# A nanobody against a bacterial SMI1/KNR4 protein

A tyrosine on a helix marked the site on this target, a bacterial protein of the SMI1/KNR4 family (SUKH-1). Its ring offered a broad nonpolar face and its hydroxyl a hydrogen bond, and all three of the starting nanobody's binding loops (CDRs) touched it. The structures and binding changes described here were computed, not measured.

Target sequence: MSLTMNPPPLSEAVEIFLSRVDFTLPEGYERFIRSSNGAEGFLKNAYVILWPIEDLFTHNEGYRVEEYAPGFFIIGSDGGGTSYAVDKQTGALYEMPFIGMSREEASWVAKDFDDFIDRA

Starting nanobody: EVQLVESGGGVVQPGRSLRLSCAASGFTISSHLMSWVRQAPGKGLEWIGDIVPSGLINYNPSLKSLVTISRDDSTNTLYLQMNSLRAEDTAIYYCAKLEPIDGKSGLLWGKGTLVTVSS

Backbone model:
Amino acid sequence: MSLTMNPPPLSEAVEIFLSRVDFTLPEGYERFIRSSNGAEGFLKNAYVILWPIEDLFTHNEGYRVEEYAPGFFIIGSDGGGTSYAVDKQTGALYEMPFIGMSREEASWVAKDFDDFIDRA
Amino acid sequence: EVQLVESGGGVVQPGRSLRLSCAASGFTISSHLMSWVRQAPGKGLEWIGDIVPSGLINYNPSLKSLVTISRDDSTNTLYLQMNSLRAEDTAIYYCAKLEPIDGKSGLLWGKGTLVTVSS
């Protein structure tokens, strides 16, 4: 595992982000964003980009995630055509294509964020 | 009615820069996610980057240091600036617009513009 961690976000940025979140943010991911505002690098099986919290809603709105794959929230990508998303109801991690996006095209990857980081 | 027309391709020497344009008609470019994608001879499609309506840009990390995406809303035109071109950058370059296809996210593609990097 070879992720480069970004500096932590400002406390105010975390408060703003959390005020916008309308689901229970997975505990492992919440801990992550408090210490690292995103990350990027090679995991064992894939390249992983985790986006800064300031960009998350803008990306999800831009890709129209609630329209195409309701119930998912994208937190990053593989640097290509694959997104990494949290299932808002379960906290599990999925991957789904940016193009051809639908709930049917989402594939389970990990039971939670900690598992996602470890499985790499 | 909706059209994307790429231009600015051609033959260029290694080490040079080139700016590609994508003129959009039939829609407002700043209201949609727009992408640049390329396809080298005998290879699959390679995503270059996206620009979302707000102007936030998401790049393929392997290309991030070589390219810049920009958008001119007054002329409804998307740009791809490419620097320090190499032979492996020879490809057909496409711009694309995110839109629904069969109830899923999809891309409307332009016709592409050929860039050949050759001595």

That tyrosine, target Tyr63, lay against binder Leu33, Asp50 and Leu98, and was hydrogen-bonded to Asp50. The binder's CDR3 also reached target Tyr68 and the loop around target Ile99, while framework Trp47 covered target Gly79 and Gly80. Each trial edited the best design so far, called the baseline.

## Trial 1: Pro100Ser

Binder Pro100, in CDR3, rested on target Tyr68. Under Pro100Ser, predicted binding was essentially unaffected, and the baseline stood. Serine kept the contact and added a hydrogen bond to Tyr68 through its backbone, a gain perhaps offset by the loss of proline's rigidity.

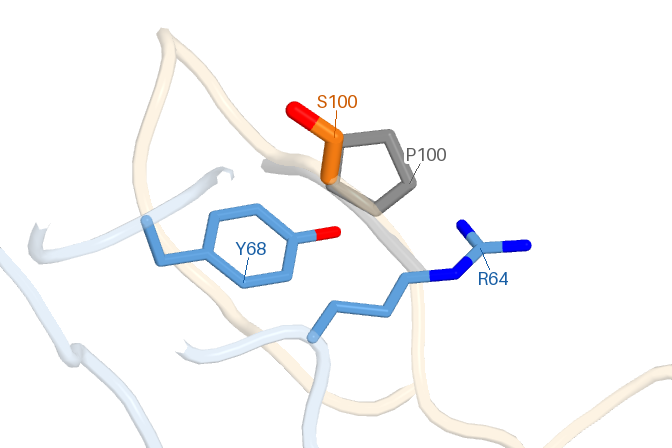
Pro100Ser near target Arg64 and Tyr68, with the old side chain gray, the new one orange and target residues blue. Here and below, any dashes link polar atoms that lie close in one sampled model; the description keeps to bonds found in a majority of the models.

## Trial 2: Asp50Tyr, Lys104Asn and Leu107Ile

In the binder, CDR2's Asp50 hydrogen-bonded to target Tyr63, while CDR3's Lys104 formed a salt bridge with target Glu105 and Leu107 touched target Ile99. The triple mutant looked like a large step backward in the model and was discarded. It could not be placed reliably on the target. Disrupted polar pairings may explain this, but no edit could be singled out.

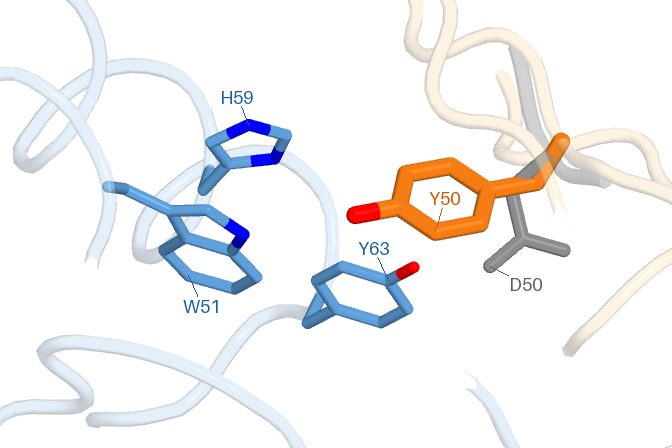
Asp50Tyr, laid onto the earlier design's pose, with target Trp51, His59 and Tyr63.

## Trial 3: Val52Tyr, Leu98Ile and Gly103Pro

Binder Val52, in CDR2, met target Gly62; in CDR3, Leu98 met target Tyr63 and Gly103 grazed target Tyr68. The prediction for these edits was strongly unfavorable, and they were dropped. No dependable complex emerged. Crowding at the helix and a distorted CDR3 were both plausible causes.

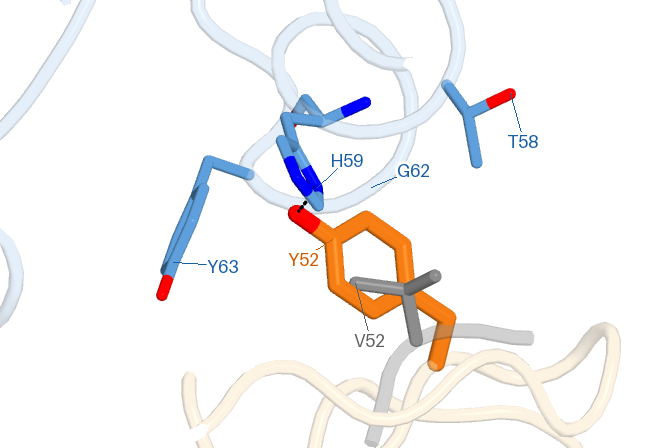
Val52Tyr beside target Thr58, His59, Gly62 and Tyr63.

## Trial 4: Ser54Gly, Pro100Tyr and Ser105Phe

Binder Ser54, in CDR2, skimmed target Thr58. In CDR3, Pro100 and Ser105 both touched target Tyr68, and Ser105 hydrogen-bonded to the target backbone at Phe98, Gly100 and Met101. Computed binding went down sharply, so the baseline remained. The nanobody's position became uncertain. Phenylalanine cannot make serine's side-chain hydrogen bonds, though the other edits may also have contributed.

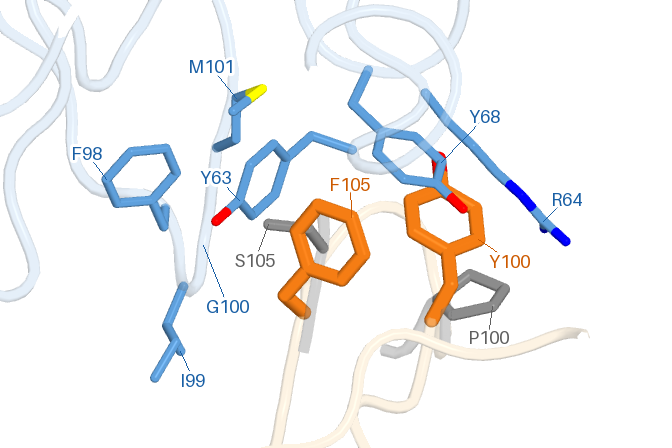
Ser105Phe and Pro100Tyr near target Tyr68 and the loop from Phe98 to Met101.

## Trial 5: Lys104Leu

Binder Lys104 lay along target Gly100 and Ser102 and paired with target Glu105. For Lys104Leu, the model expected binding to fall steeply, and lysine stayed. No trustworthy arrangement was found. Leucine removed the charge, but it may also have mattered that a branched, oily side chain now occupied a polar spot.

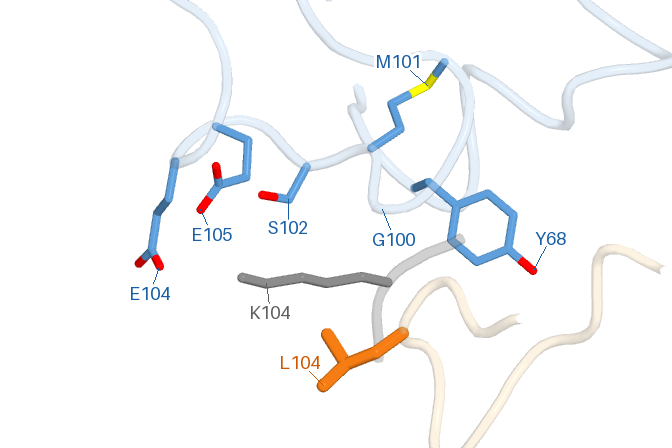
Lys104Leu with target Gly100, Ser102, Glu104 and Glu105.

## Trial 6: Gly103Met

Binder Gly103 made only glancing contact with target Tyr68. Under Gly103Met, predicted binding was far worse, and the edit was set aside. The model settled on no clear complex, which so slight a contact does not explain. CDR3 may have needed a backbone shape that glycine adopts more easily than other residues.

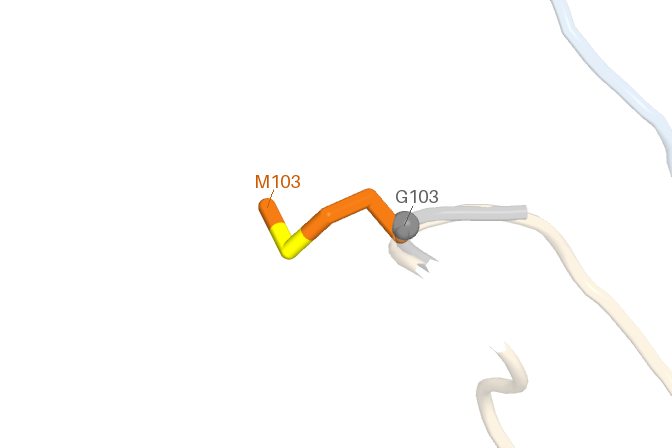
Gly103Met, with no target residue close enough to be drawn.

## Trial 7: Leu98Trp, Glu99Trp and Lys104Leu

Within the binder's CDR3, Leu98 touched target Tyr63, Glu99 brushed target Tyr68, and Lys104 paired with target Glu105. This mutant looked like a major setback in the prediction and was not kept. Its placement was unreliable. Lys104Leu had done similar damage alone, so little could be learned about the tryptophans.

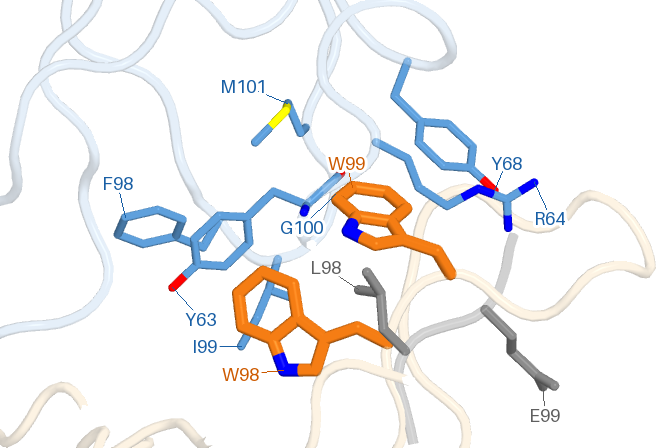
Glu99Trp and Leu98Trp near target Tyr63, Arg64, Tyr68 and Ile99.

## Trial 8: Leu33Tyr

Binder Leu33, in CDR1, leaned against target Tyr63. The computed effect of Leu33Tyr was strongly unfavorable, leaving the baseline unchanged. No convincing interface formed. Aromatic rings can pair well, but a long, rigid tyrosine probably lacked room at this position.

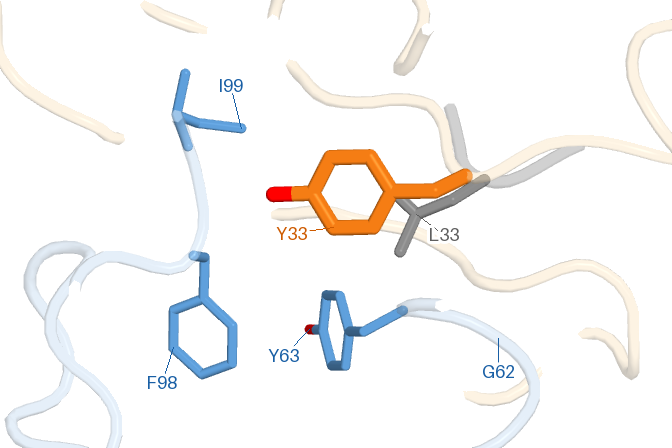
Leu33Tyr with target Gly62, Tyr63, Phe98 and Ile99.

## Trial 9: Ser105Asp

Binder Ser105 sat against target Tyr68, hydrogen-bonded to the backbone of the nearby target loop. With Ser105Asp, predicted binding went far down, and serine was retained. The bound geometry was left unresolved. Aspartate is fairly small, but its charged side chain cannot donate a hydrogen bond and would probably be uncomfortable near backbone carbonyls.

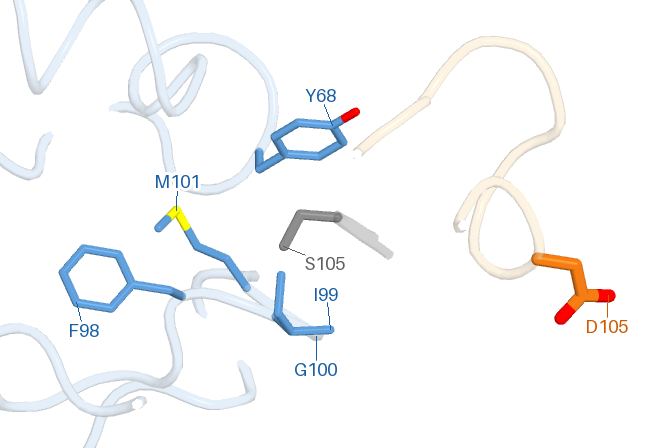
Ser105Asp, laid onto the earlier design's pose, with target Tyr68 and Phe98 through Met101.

## Trial 10: Val52Leu

Binder Val52 contacted the target helix at Gly62. For Val52Leu, the model expected binding to rise greatly, and this design became the baseline.

Leucine spread across target Thr58, His59, Gly62 and Tyr63. Binder Asn58 exchanged simple contact with target His59 for a hydrogen bond, while binder Pro61 lost touch with target Ile49. A glycine leaves a shallow hollow on a helix, and leucine's extra reach probably filled it better than valine could.

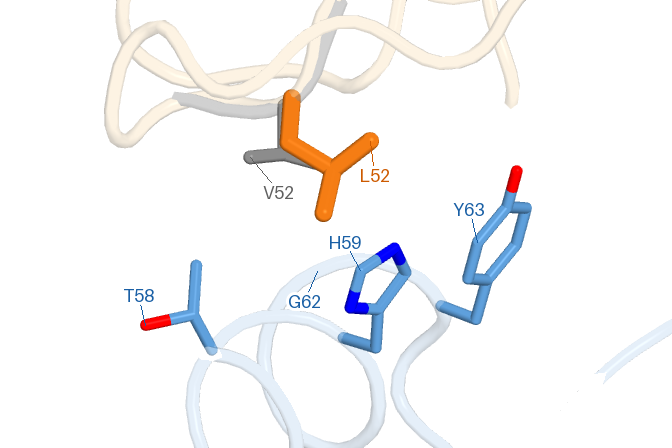
Val52Leu against target Thr58, His59, Gly62 and Tyr63.

## Trial 11: Ser105Trp

In the new baseline, binder Ser105 still bonded to the target backbone at Phe98, Gly100 and Met101. Under Ser105Trp, modelled binding was much worse, and the edit was rejected. The nanobody found no secure position, probably because an indole could not enter a space suited to a hydroxyl.

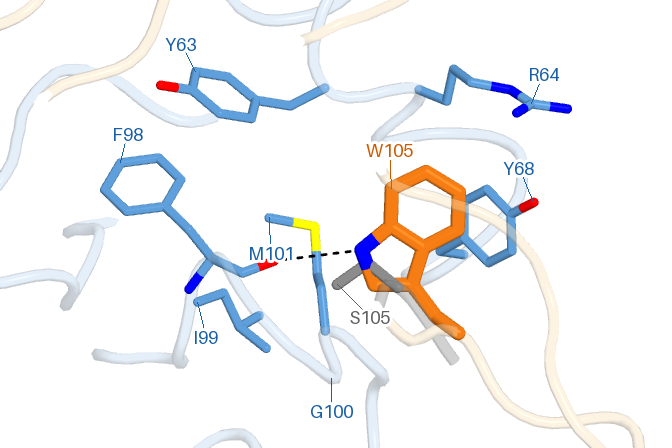
Ser105Trp near target Tyr63, Tyr68 and Phe98 through Met101.

## Trial 12: Pro100Ser, Ser105Arg and Leu107Trp

Binder Pro100 touched target Tyr68, Ser105 held the target loop's backbone, and Leu107 met target Ile99. In the model, this mutant looked like a long step backward, and it went no further. Its interface could not be defined. Pro100Ser had been neutral in the starting design, so suspicion fell on the two bulky replacements.

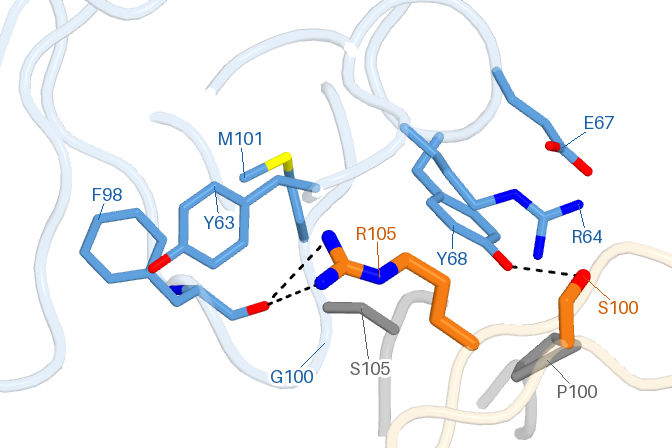
Ser105Arg and Pro100Ser with target Arg64, Glu67, Tyr68 and Gly100.

## Trial 13: Ser105Ile

This edit replaced binder Ser105, the partner of the target loop's backbone, with a branched hydrocarbon. The predicted effect was heavily unfavorable, and the baseline held. No credible complex resulted. Charged, aromatic and aliphatic replacements had now each fared badly alone, suggesting that this pose relied on serine's small size, its hydroxyl, or both.

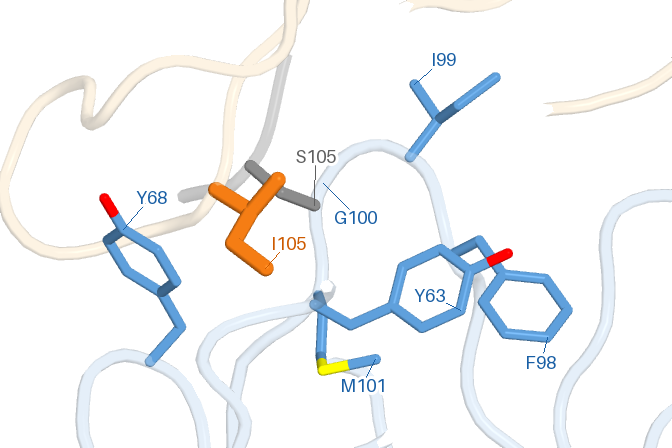
Ser105Ile beside target Tyr68 and Phe98 through Met101.

## Trial 14: Leu56Phe, Lys104Arg and Ser105Met

Binder Leu56, in CDR2, covered target Asp55, Thr58 and His59, while binder Lys104 and Ser105 engaged the loop around target Gly100. Expected binding went down steeply, and none of the edits was kept. The model gave no firm placement. Losing Ser105 could have been enough, so the other two edits could not be judged.

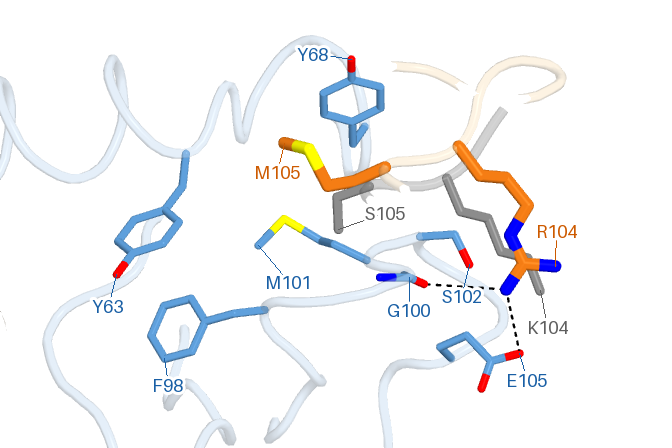
Ser105Met and Lys104Arg near target Tyr68, Gly100, Ser102 and Glu105.

## Trial 15: Leu33Ile

Binder Leu33 rested on target Tyr63, and this edit moved its branch point closer to the backbone. For Leu33Ile, the model expected binding to fall, so the baseline was unchanged. Isoleucine kept Tyr63 and reached target Gly62, but binder Leu52 lost its own contact with that glycine. The two side chains may have competed for one patch of helix.

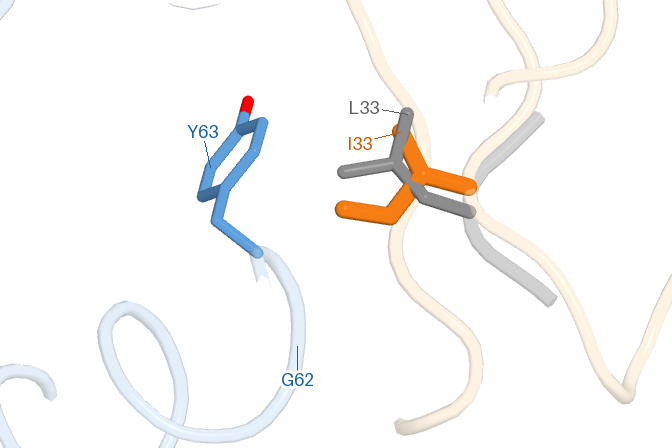
Leu33Ile with target Gly62 and Tyr63.

## Trial 16: Leu33Ile, Leu98Ala and Lys104Ser

Binder Leu33 touched target Tyr63, and Leu98 by now only skimmed target Gly62, Tyr63 and Ile99. Binder Lys104 met target Gly100 and Ser102 and paired with target Glu105. The triple mutant looked like an improvement in the prediction, and all three edits entered the baseline.

The pose shifted. Ile33 stayed on Tyr63, Ala98 met target Ile99 and formed a backbone-to-backbone hydrogen bond with target Gly100, and Ser104 had no consistent partner. Binder Ser35 gained contact with target Ile99, Trp47 reached target Gly81, and Asn58 hydrogen-bonded to target Tyr63. In exchange, binder Leu52 and Leu56 left target Thr58, and Leu56 also left target Asp55.

The smaller alanine may have let the target loop approach more closely, making up for the lost salt bridge, but no variant isolated it. Leu33Ile, unfavorable alone, was either outweighed or better suited to the new pose.

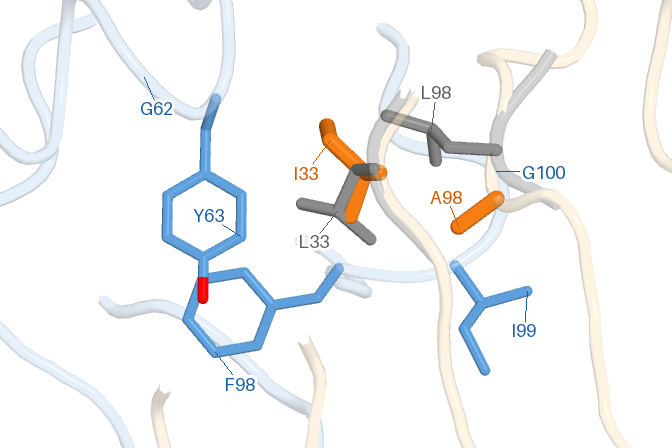
Leu98Ala and Leu33Ile, with the old binder laid onto the new pose, near target Tyr63, Ile99 and Gly100.

## Trial 17: Ile33Pro

Binder Ile33 lay against target Tyr63. Under Ile33Pro, predicted binding was better, and the edit was carried forward.

Proline preserved that contact. Binder Pro53 now met target Gly62 as Leu52 gave it up, Leu56 regained target Thr58, and Glu99 reached target Arg64. The compact ring may have steadied CDR1 or allowed the neighboring loops to settle closer to the helix.

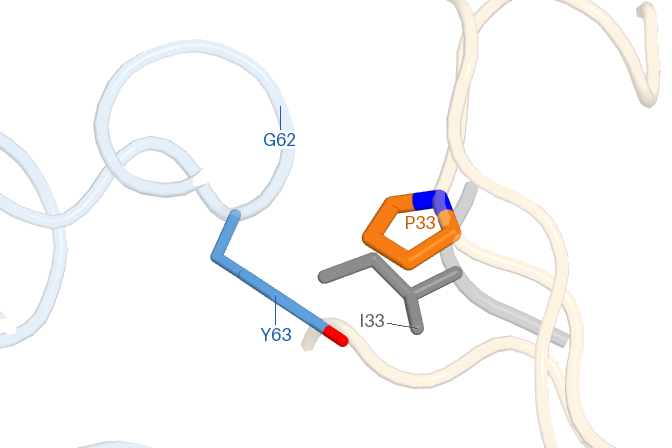
Ile33Pro beside target Gly62 and Tyr63.

## Trial 18: Tyr59Phe

Binder Tyr59, in CDR2, lay just within reach of target Gly79. Tyr59Phe had no appreciable computed effect, and tyrosine stayed. Phenylalanine made the same faint contact, suggesting that the hydroxyl contributed little at this edge of the interface.

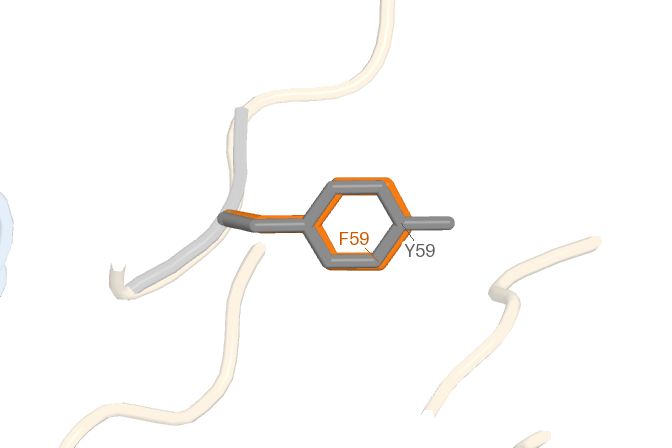
Tyr59Phe, with no target residue near enough to be shown.

## Trial 19: Leu52Tyr

Binder Leu52 sat against target His59 and Tyr63. With Leu52Tyr, predicted binding went down sharply, and leucine was retained. No reliable complex was obtained. Tyrosine had appeared here alongside other edits in trial 3; on its own, it suggested that a space able to take leucine could not take a large, rigid ring.

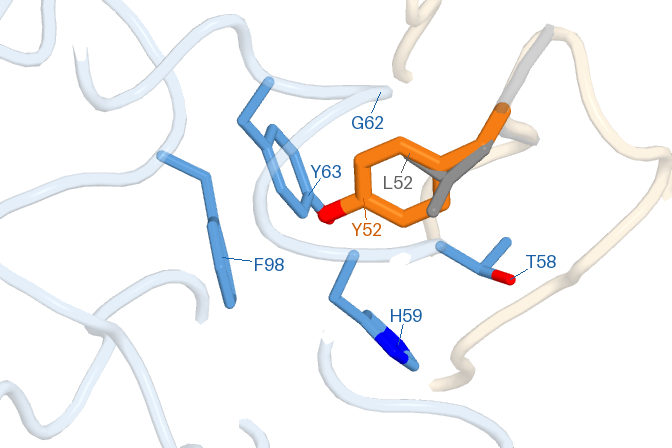
Leu52Tyr, laid onto the earlier design's pose, with target Thr58, His59, Gly62, Tyr63 and Phe98.

## The final design

The best design came from trial 17. It carried Leu33Pro, Val52Leu, Leu98Ala and Lys104Ser, had a confidently modelled interface, and was predicted to bind far better than the starting nanobody.

Final sequence: EVQLVESGGGVVQPGRSLRLSCAASGFTISSHPMSWVRQAPGKGLEWIGDILPSGLINYNPSLKSLVTISRDDSTNTLYLQMNSLRAEDTAIYYCAKAEPIDGSSGLLWGKGTLVTVSS

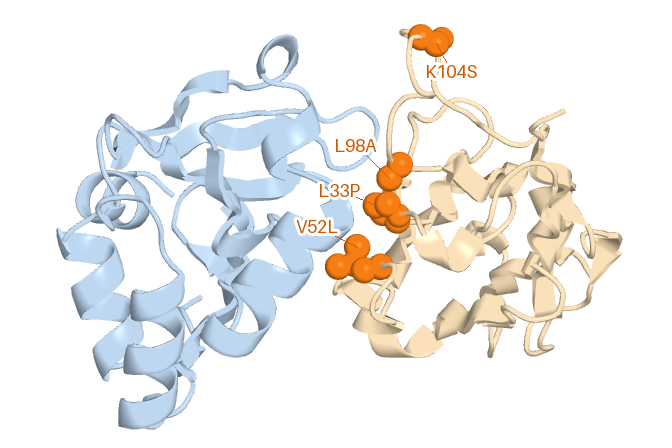
The whole final complex, with the target pale blue, the binder pale orange and side chains that differ from the start as orange spheres.

## What this target wants from a binder

The predictions favored a close-fitting surround for target Tyr63. On the binder, this meant a compact proline at 33, a medium-sized aliphatic leucine at 52, and hydrogen bonds from Asp50 and Asn58, the latter also bonding to target His59. Binder Pro53 and Leu56 extended the nonpolar cover along the helix. Binder Glu99 formed a salt bridge with target Arg64 and joined Pro100 against target Tyr68.

At the target's Ile99 and Gly100, the favored design offered a small residue at binder position 98 with its backbone free to hydrogen-bond, supported by binder Ser35, Leu107 and Trp109. The flat ring of binder Trp47 covered the target's glycine-rich loop from Gly79 to Gly81.

The predictions disfavored tyrosine at binder positions 33 and 52, methionine at 103 and leucine at 104, although serine at 104 was accommodated in combination. Every variant replacing binder Ser105 fared badly in the earlier pose; that serine was not among the final design's main contacts, but it was never retested after the shift. Overall, the model favored modest adjustments of size and shape over the addition of large side chains.